Researcher: The target is FitB, a probable bacterial ribonuclease, and the binder is an antibody Fv.

The target sequence is: MYLLDTNIISELKKLDSGKIHPQVQRWAYSINLMQTKVSVVSITEIRTGILSLARKDQAQAASLDNWFTNRLLPAYRTRTLSVDTEVALICAQLHIPAKRPINDAYIAATAIAHNLTLVTRNVRDFQGLPLMLENPFE

The starting design is: VH: QVQLVQSGAEVKKPGSSVKVSCKASGYTLSDYIMHWVRQAPGQGLEWMGIIDLEEDYTYYNQRFKGRVTITADESTSTAYMELSSLRSEDTAVYYCARQDDDDGAFDYWGQGTLVTVSS VL: DIVMTQTPLSLSVTPGQPASISCRSSQSLVNLFGSINLHWYLQKPGQSPQLLIYKVSNRASGVPDRFSGSGSGTDFTLKISRVEAEDVGVYYCMQINYGLVTFGQGTKLEIK

Predicted structure:
Amino acid sequence: MYLLDTNIISELKKLDSGKIHPQVQRWAYSINLMQTKVSVVSITEIRTGILSLARKDQAQAASLDNWFTNRLLPAYRTRTLSVDTEVALICAQLHIPAKRPINDAYIAATAIAHNLTLVTRNVRDFQGLPLMLENPFE
Amino acid sequence: QVQLVQSGAEVKKPGSSVKVSCKASGYTLSDYIMHWVRQAPGQGLEWMGIIDLEEDYTYYNQRFKGRVTITADESTSTAYMELSSLRSEDTAVYYCARQDDDDGAFDYWGQGTLVTVSS
Amino acid sequence: DIVMTQTPLSLSVTPGQPASISCRSSQSLVNLFGSINLHWYLQKPGQSPQLLIYKVSNRASGVPDRFSGSGSGTDFTLKISRVEAEDVGVYYCMQINYGLVTFGQGTKLEIK
């Protein structure tokens, strides 16, 4: 089972246009996308990006917000994983011996807590952690 | 406005190569994925491959077994498709087509380039 | 790869009569977000293909309202409510998903 990092969710949005990277598309059809999960942290990251874009390009931000509200959130309504106490305790461990970017730590901790393979373009950011990693761009 | 203008018809011998050009105007070449599609006489459309300049990626239909190479030159706003080891079955009209960023359909097509492979 | 099958392969229609073209995919084209990248093209004699319908049911700019598309899952239909002489050509469905891009075999529309 898979937990999708923010950059994978962003690439999967391109399924709507068919502009998705061909290797990611083949990977996506090789698995059951309806059973993939996301972290609430990724929901925050995507929403933050849309709000930041709205300060520069309102039309593009409105288009992305429509997808976010009417497509992404409904698709993951029962498959968005929260940060509970177990995830928080695992996340704390991931900052020892060296502190990591906080959002990456929470996403990794979510994958560890739920025994999920973390799917990401940036496998390097998670190397050495006790979790399975997969990069569908390869 | 948006326009894709392809190079002229070519007559080639079996075993040789052909390189078809597709000059884009009215938009920035690297902002859109370019597809190549061919059509043998009296036959349907056959997808050949893509170039995505933004992601620095090409991908080819495996039916061509490495005979296709797609490239682009942003400075001249021109995409290229090269087909090697030509056979008589490669006689076709070759099209470039731009993939729209929002709906993903091929919204603009080149006029087509006839490549005739004969001995 | 996703196989796209069109029926009929040839269609001869009296002007003013309706026409219907079927396109079937070997697997569902509904993506994770509920969208379907199924498009229809018309290739008139001697011309490049031109976009008719995008994403199942949306008419491209300048396409008359006598053209309509419908369907979901694996079964899709292009309808022409009243065929005109200018509608002659070959109609293709196309999907962009698994295996990247595949076209149906084409349906040749002729006037009786």

Where does the antibody sit?

Modeller: Mainly on target residues L12 to L33, where a loop from G18 to H21 links helical segments, and on nearby helical residues including R71 and A75. Binder residues are marked HC for the heavy chain or LC for the light, and numbered sequentially along each chain. Every structure and outcome here is a computed prediction, not a laboratory measurement.

Researcher: The starting design is the running best. Is LC N97S likely to hurt its interaction with the target?

Modeller: No, predicted binding stays about the same, so the replacement is not kept. In CDR-L3, the asparagine packs against and hydrogen-bonds to target Y29, while its backbone bonds to target Q25. Serine only grazes Q25, which suggests those contacts are dispensable in this design.

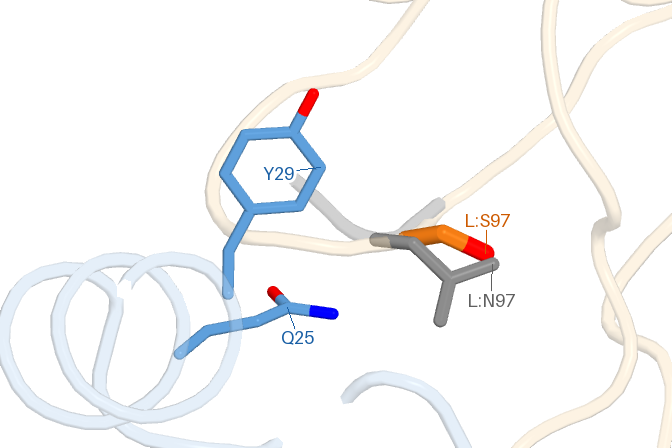
LC N97S beside target Q25 and Y29, with the old side chain gray, the new one orange and target residues blue. Only one of the repeated predictions is pictured each time, with dashes for its possible hydrogen bonds; a bond that most other predictions lack is treated as absent in the text.

Researcher: If the running best acquires HC Y57D, which direction does binding move?

Modeller: Sharply downward, in the prediction. This CDR-H2 tyrosine rests against target H21 and P22, and with aspartate the complex has no reliable pose. A short, charged side chain is probably a poor substitute for a broad aromatic face against those rings.

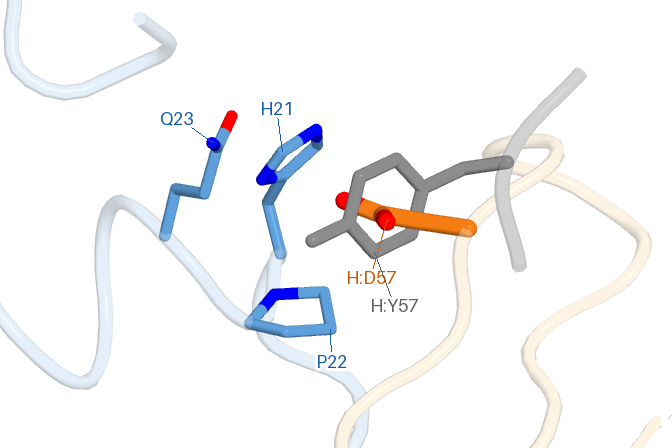
HC Y57D with target H21, P22 and Q23.

Researcher: Is the interaction likely to be reinforced by HC Y59D/LC I96H?

Modeller: No, it is predicted to weaken. HC Y59 in CDR-H2 lies against target P22 and hydrogen-bonds to target R26, while LC I96 in CDR-L3 touches target G18. The variant cannot be placed confidently. Losing the ring beside the proline is a plausible cost, but this trial cannot separate the replacements.

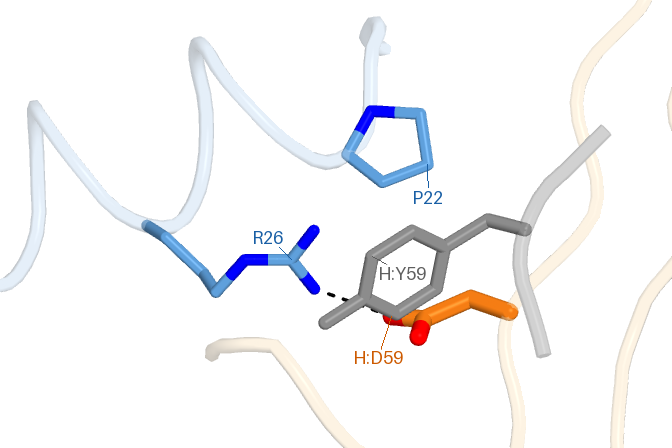
HC Y59D with target P22 and R26.

Researcher: Assuming the HC D100Q variant were built, would it beat the running best?

Modeller: Probably not; it is expected to fall short. This CDR-H3 aspartate only brushes target K19, yet glutamine leaves the pose uncertain. A negative charge near the lysine may help, though so faint a contact does not really explain the result.

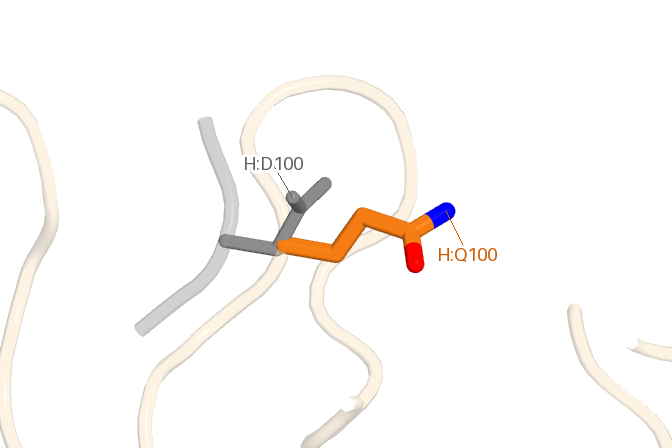
HC D100Q, with no target residue near enough to draw.

Researcher: Is LC Y98N likely to hurt the interaction?

Modeller: No, it is predicted to help, and it joins the running best. Like tyrosine, asparagine at this CDR-L3 position packs against target Y29, and its backbone now hydrogen-bonds to target Q25. LC L100 loses its contact with target P22. The smaller side chain may let the loop settle better against the helix.

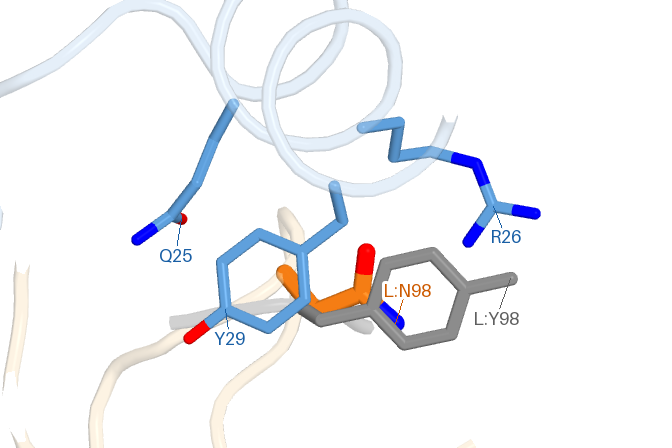
LC Y98N with target Q25, R26 and Y29.

Researcher: Suppose that design acquires LC N37L. Which way does binding go?

Modeller: Upward, by the prediction, so leucine is carried forward. The CDR-L1 asparagine hydrogen-bonds to the backbone of target L15, whereas leucine lightly touches target L15 through G18 and Q25. Elsewhere, the backbone of target S17 trades its bond with HC Q99 for one with the HC G104 backbone, and the LC I96 backbone gains a bond to target Q25. The benefit may come from this rearrangement more than from leucine's own contacts.

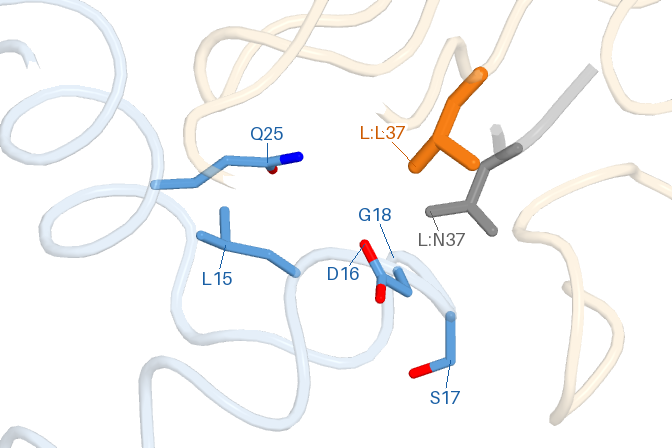
LC N37L with target L15, D16, S17, G18 and Q25.

Researcher: Is HC G104L likely to reinforce the interaction?

Modeller: No, the modelled interaction is badly undermined. This CDR-H3 glycine makes the backbone-to-backbone bond with target S17, and leucine yields no dependable pose. Such a close approach probably leaves no room for a bulky side chain, or needs a backbone shape that glycine adopts more easily.

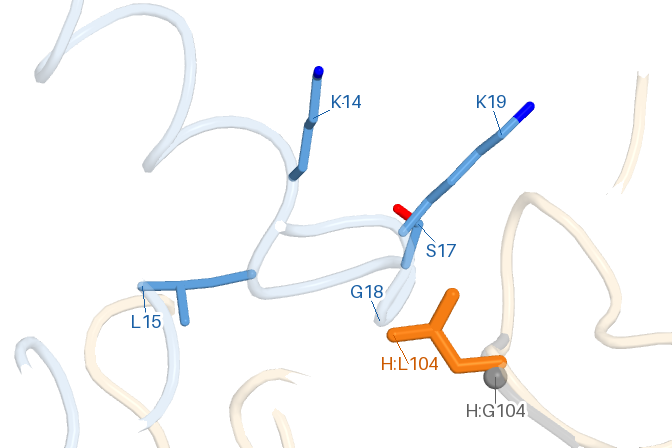
HC G104L laid onto the earlier design's pose, with target K14, L15, S17, G18 and K19.

Researcher: If HC D101S were built, would it bind better than the running best?

Modeller: Probably not; they are predicted to be about even, and aspartate stays. In CDR-H3 it packs against target K19 and forms a salt bridge with it. Serine merely skims target S17, while LC F33 gains contact with target A75. The salt bridge may be worth little overall, as is common when water competes for the charges.

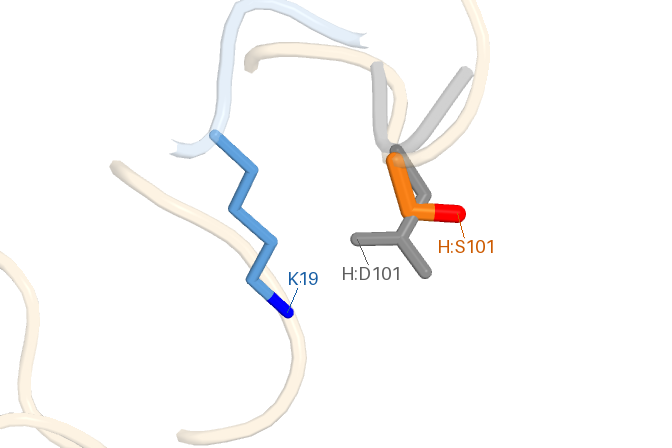
HC D101S with target K19.

Researcher: Would HC I33A/LC N98H be likely to harm the interaction?

Modeller: Yes, the predicted loss is large. In CDR-H1, isoleucine packs against target K19, which alanine hardly reaches. The LC histidine keeps asparagine's contact with target Y29. HC E55 also comes close to target E11, where the like charges may repel. Neither replacement can be blamed alone.

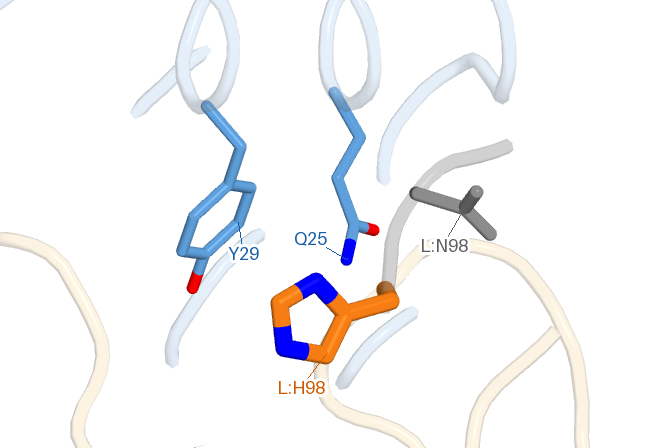
LC N98H with target Q25 and Y29.

Researcher: With LC L32S in the running best, where does binding move?

Modeller: Far downward, as computed. In the running best, this CDR-L1 leucine nestles against target L15, N32 and L33. With serine, no trustworthy pose emerges. A small polar group presumably cannot cover this largely hydrophobic patch.

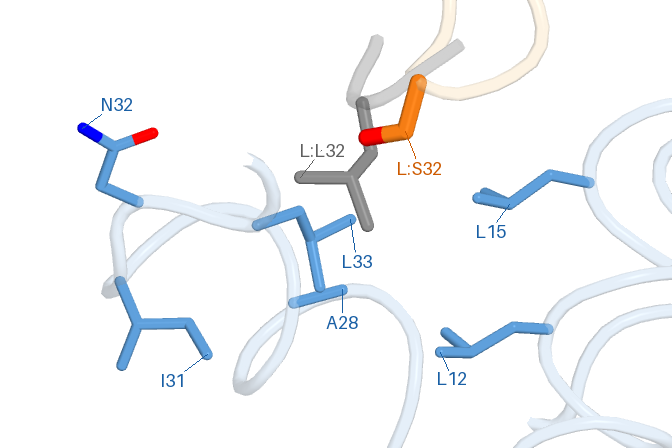
LC L32S with target L12, L15, A28, I31, N32 and L33.

Researcher: Is the interaction likely to be strengthened by LC N98F?

Modeller: No, it is expected to weaken. Both asparagine and phenylalanine lie against target Y29, so that contact does not explain the difference. Since tyrosine also trails asparagine here, a large aromatic ring seems to suit this position less well.

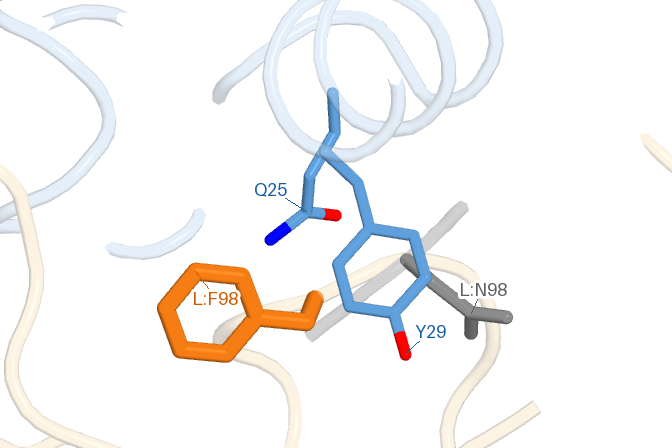
LC N98F with target Q25 and Y29.

Researcher: Would an HC Y57F variant outdo the running best?

Modeller: Probably not; its predicted binding falls short. Phenylalanine preserves the packing against target H21 and P22 and lacks only the hydroxyl. The ring alone is apparently not enough, although the contacts do not reveal what the hydroxyl contributes.

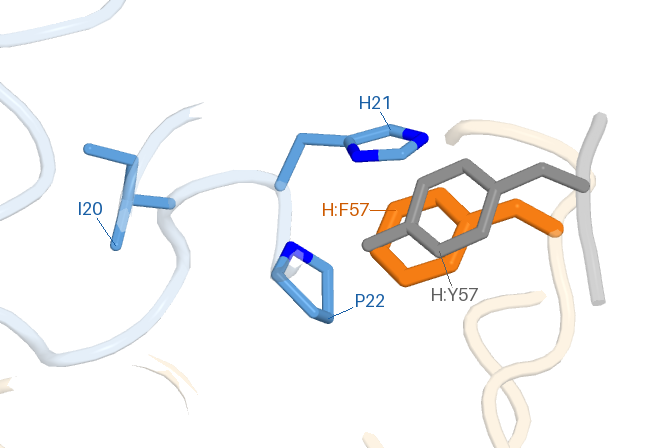
HC Y57F with target I20, H21 and P22.

Researcher: Is LC S28K likely to hurt binding?

Modeller: Yes, the prediction is that it does. This CDR-L1 position hydrogen-bonds to target Y29 through its backbone with either side chain. Lysine's length or charge may be unwelcome, but the unchanged contact leaves the cause open.

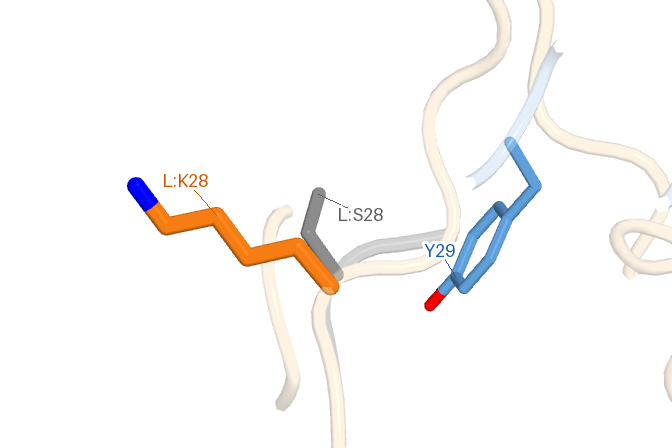
LC S28K with target Y29.

Researcher: If the running best takes on LC L32R/LC S35P, which direction does binding move?

Modeller: Steeply downward, in the prediction. LC L32 covers target L15, N32 and L33, and LC S35, also in CDR-L1, hydrogen-bonds to target D16. The variant's placement is uncertain. Arginine brings charge to a greasy patch, while proline removes a hydroxyl and constrains the backbone, so either or both could be responsible.

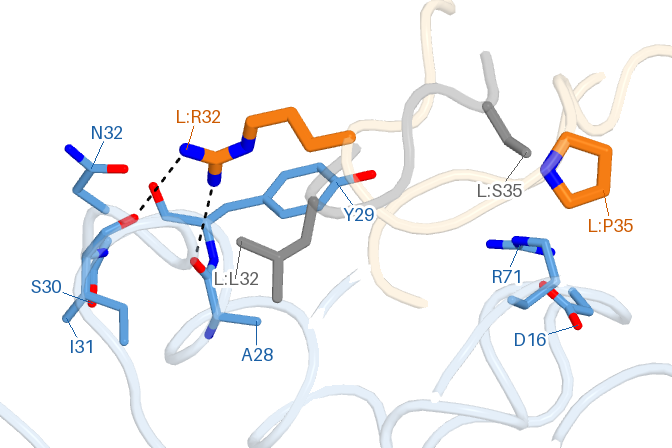
LC L32R/LC S35P with target D16, A28, Y29, S30, I31, N32 and R71.

Researcher: Is LC F33L likely to reinforce the interaction?

Modeller: No, modelled binding declines. The CDR-L1 phenylalanine packs against target L12 and L15, and leucine against target K13 and L15; both keep a backbone bond to target R71. Farther away, HC Y57 loses contact with target H21, and HC Y59 with target P22 and Q23. HC Q99 gains a bond to the target S17 backbone, and HC E55 gains a salt bridge to target R121 but nears the like-charged target E11. The ring may help position the whole Fv.

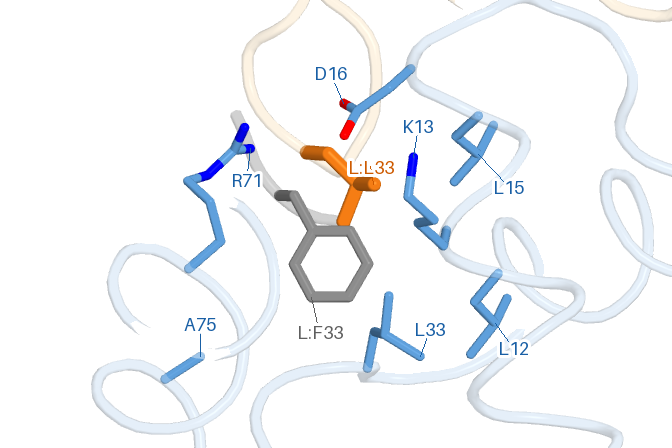
LC F33L with target L12, K13, L15, D16, L33, R71 and A75.

Researcher: Assuming LC I96A were built, would it beat the running best?

Modeller: Most likely, yes; predicted binding improves, and alanine is kept. Both residues bond to target Q25 through the backbone, so the contacts offer no explanation. Perhaps isoleucine's branched bulk is a burden where the main chain makes the contact.

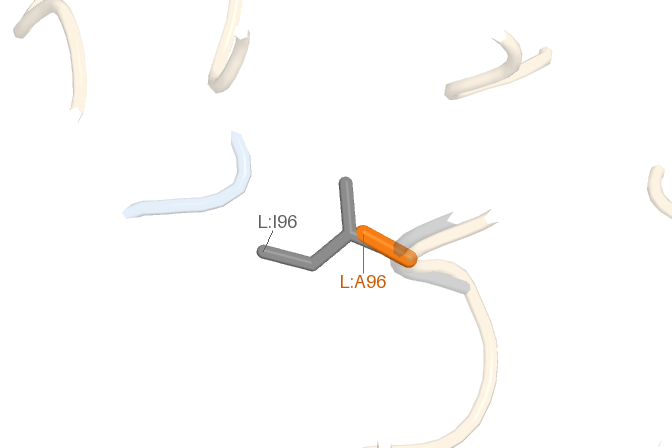
LC I96A, with no target residue near enough to draw.

Researcher: Is HC D52N/LC N97S likely to hurt the interaction?

Modeller: No, it is expected to help, and both replacements enter the running best. HC position 52, in CDR-H2, has no steady target contact either way. LC N97 only grazes target Q25 and Y29, whereas serine makes a backbone bond to Q25. HC E55 gains a salt bridge with target K14, while target K19 loses its bond to the HC D31 backbone and its packing with HC I33. LC N97S alone is neutral in the starting design, but its surroundings now differ, so neither replacement can take sole credit.

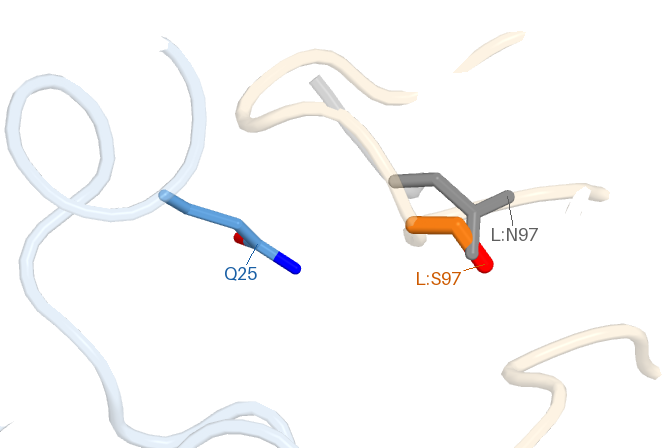
LC N97S with target Q25.

Researcher: Which design is best overall?

Modeller: The one carrying HC D52N/LC N37L/LC I96A/LC N97S/LC Y98N. It is predicted to bind far better than the start, with a confidently modelled interface.

Its sequence is: VH: QVQLVQSGAEVKKPGSSVKVSCKASGYTLSDYIMHWVRQAPGQGLEWMGIINLEEDYTYYNQRFKGRVTITADESTSTAYMELSSLRSEDTAVYYCARQDDDDGAFDYWGQGTLVTVSS VL: DIVMTQTPLSLSVTPGQPASISCRSSQSLVNLFGSILLHWYLQKPGQSPQLLIYKVSNRASGVPDRFSGSGSGTDFTLKISRVEAEDVGVYYCMQASNGLVTFGQGTKLEIK

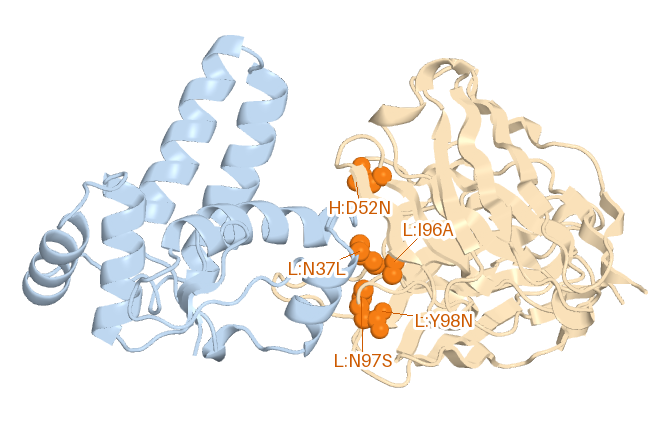
The final complex, with the target pale blue, the binder pale orange and side chains that differ from the start as orange spheres.

Researcher: What does this target want from a binder?

Modeller: The predictions favor two areas of packing. LC L32 and LC F33 supply hydrophobic bulk against target L12, L15 and L33. HC Y57 and HC Y59 lay aromatic rings around target P22, with tyrosine preferred even to phenylalanine at HC 57.

They also favor compact residues where the backbone makes the contact: glycine at HC 104 against target S17, and alanine and serine at LC 96 and 97 against target Q25, though the serine's own benefit is uncertain. Near target Y29, asparagine suits LC 98 and serine suits LC 28, while leucine is preferred to asparagine at LC 37. Polar LC N31 and LC S35 meet target D16, and acidic HC residues meet target K14 and K19. The HC D101 salt bridge looks dispensable, yet HC D100 fares better than glutamine.

The predictions argue against shrinking the hydrophobic anchors or making them polar or charged, adding bulk at HC 104, putting a large ring at LC 98, or placing lysine at LC 28.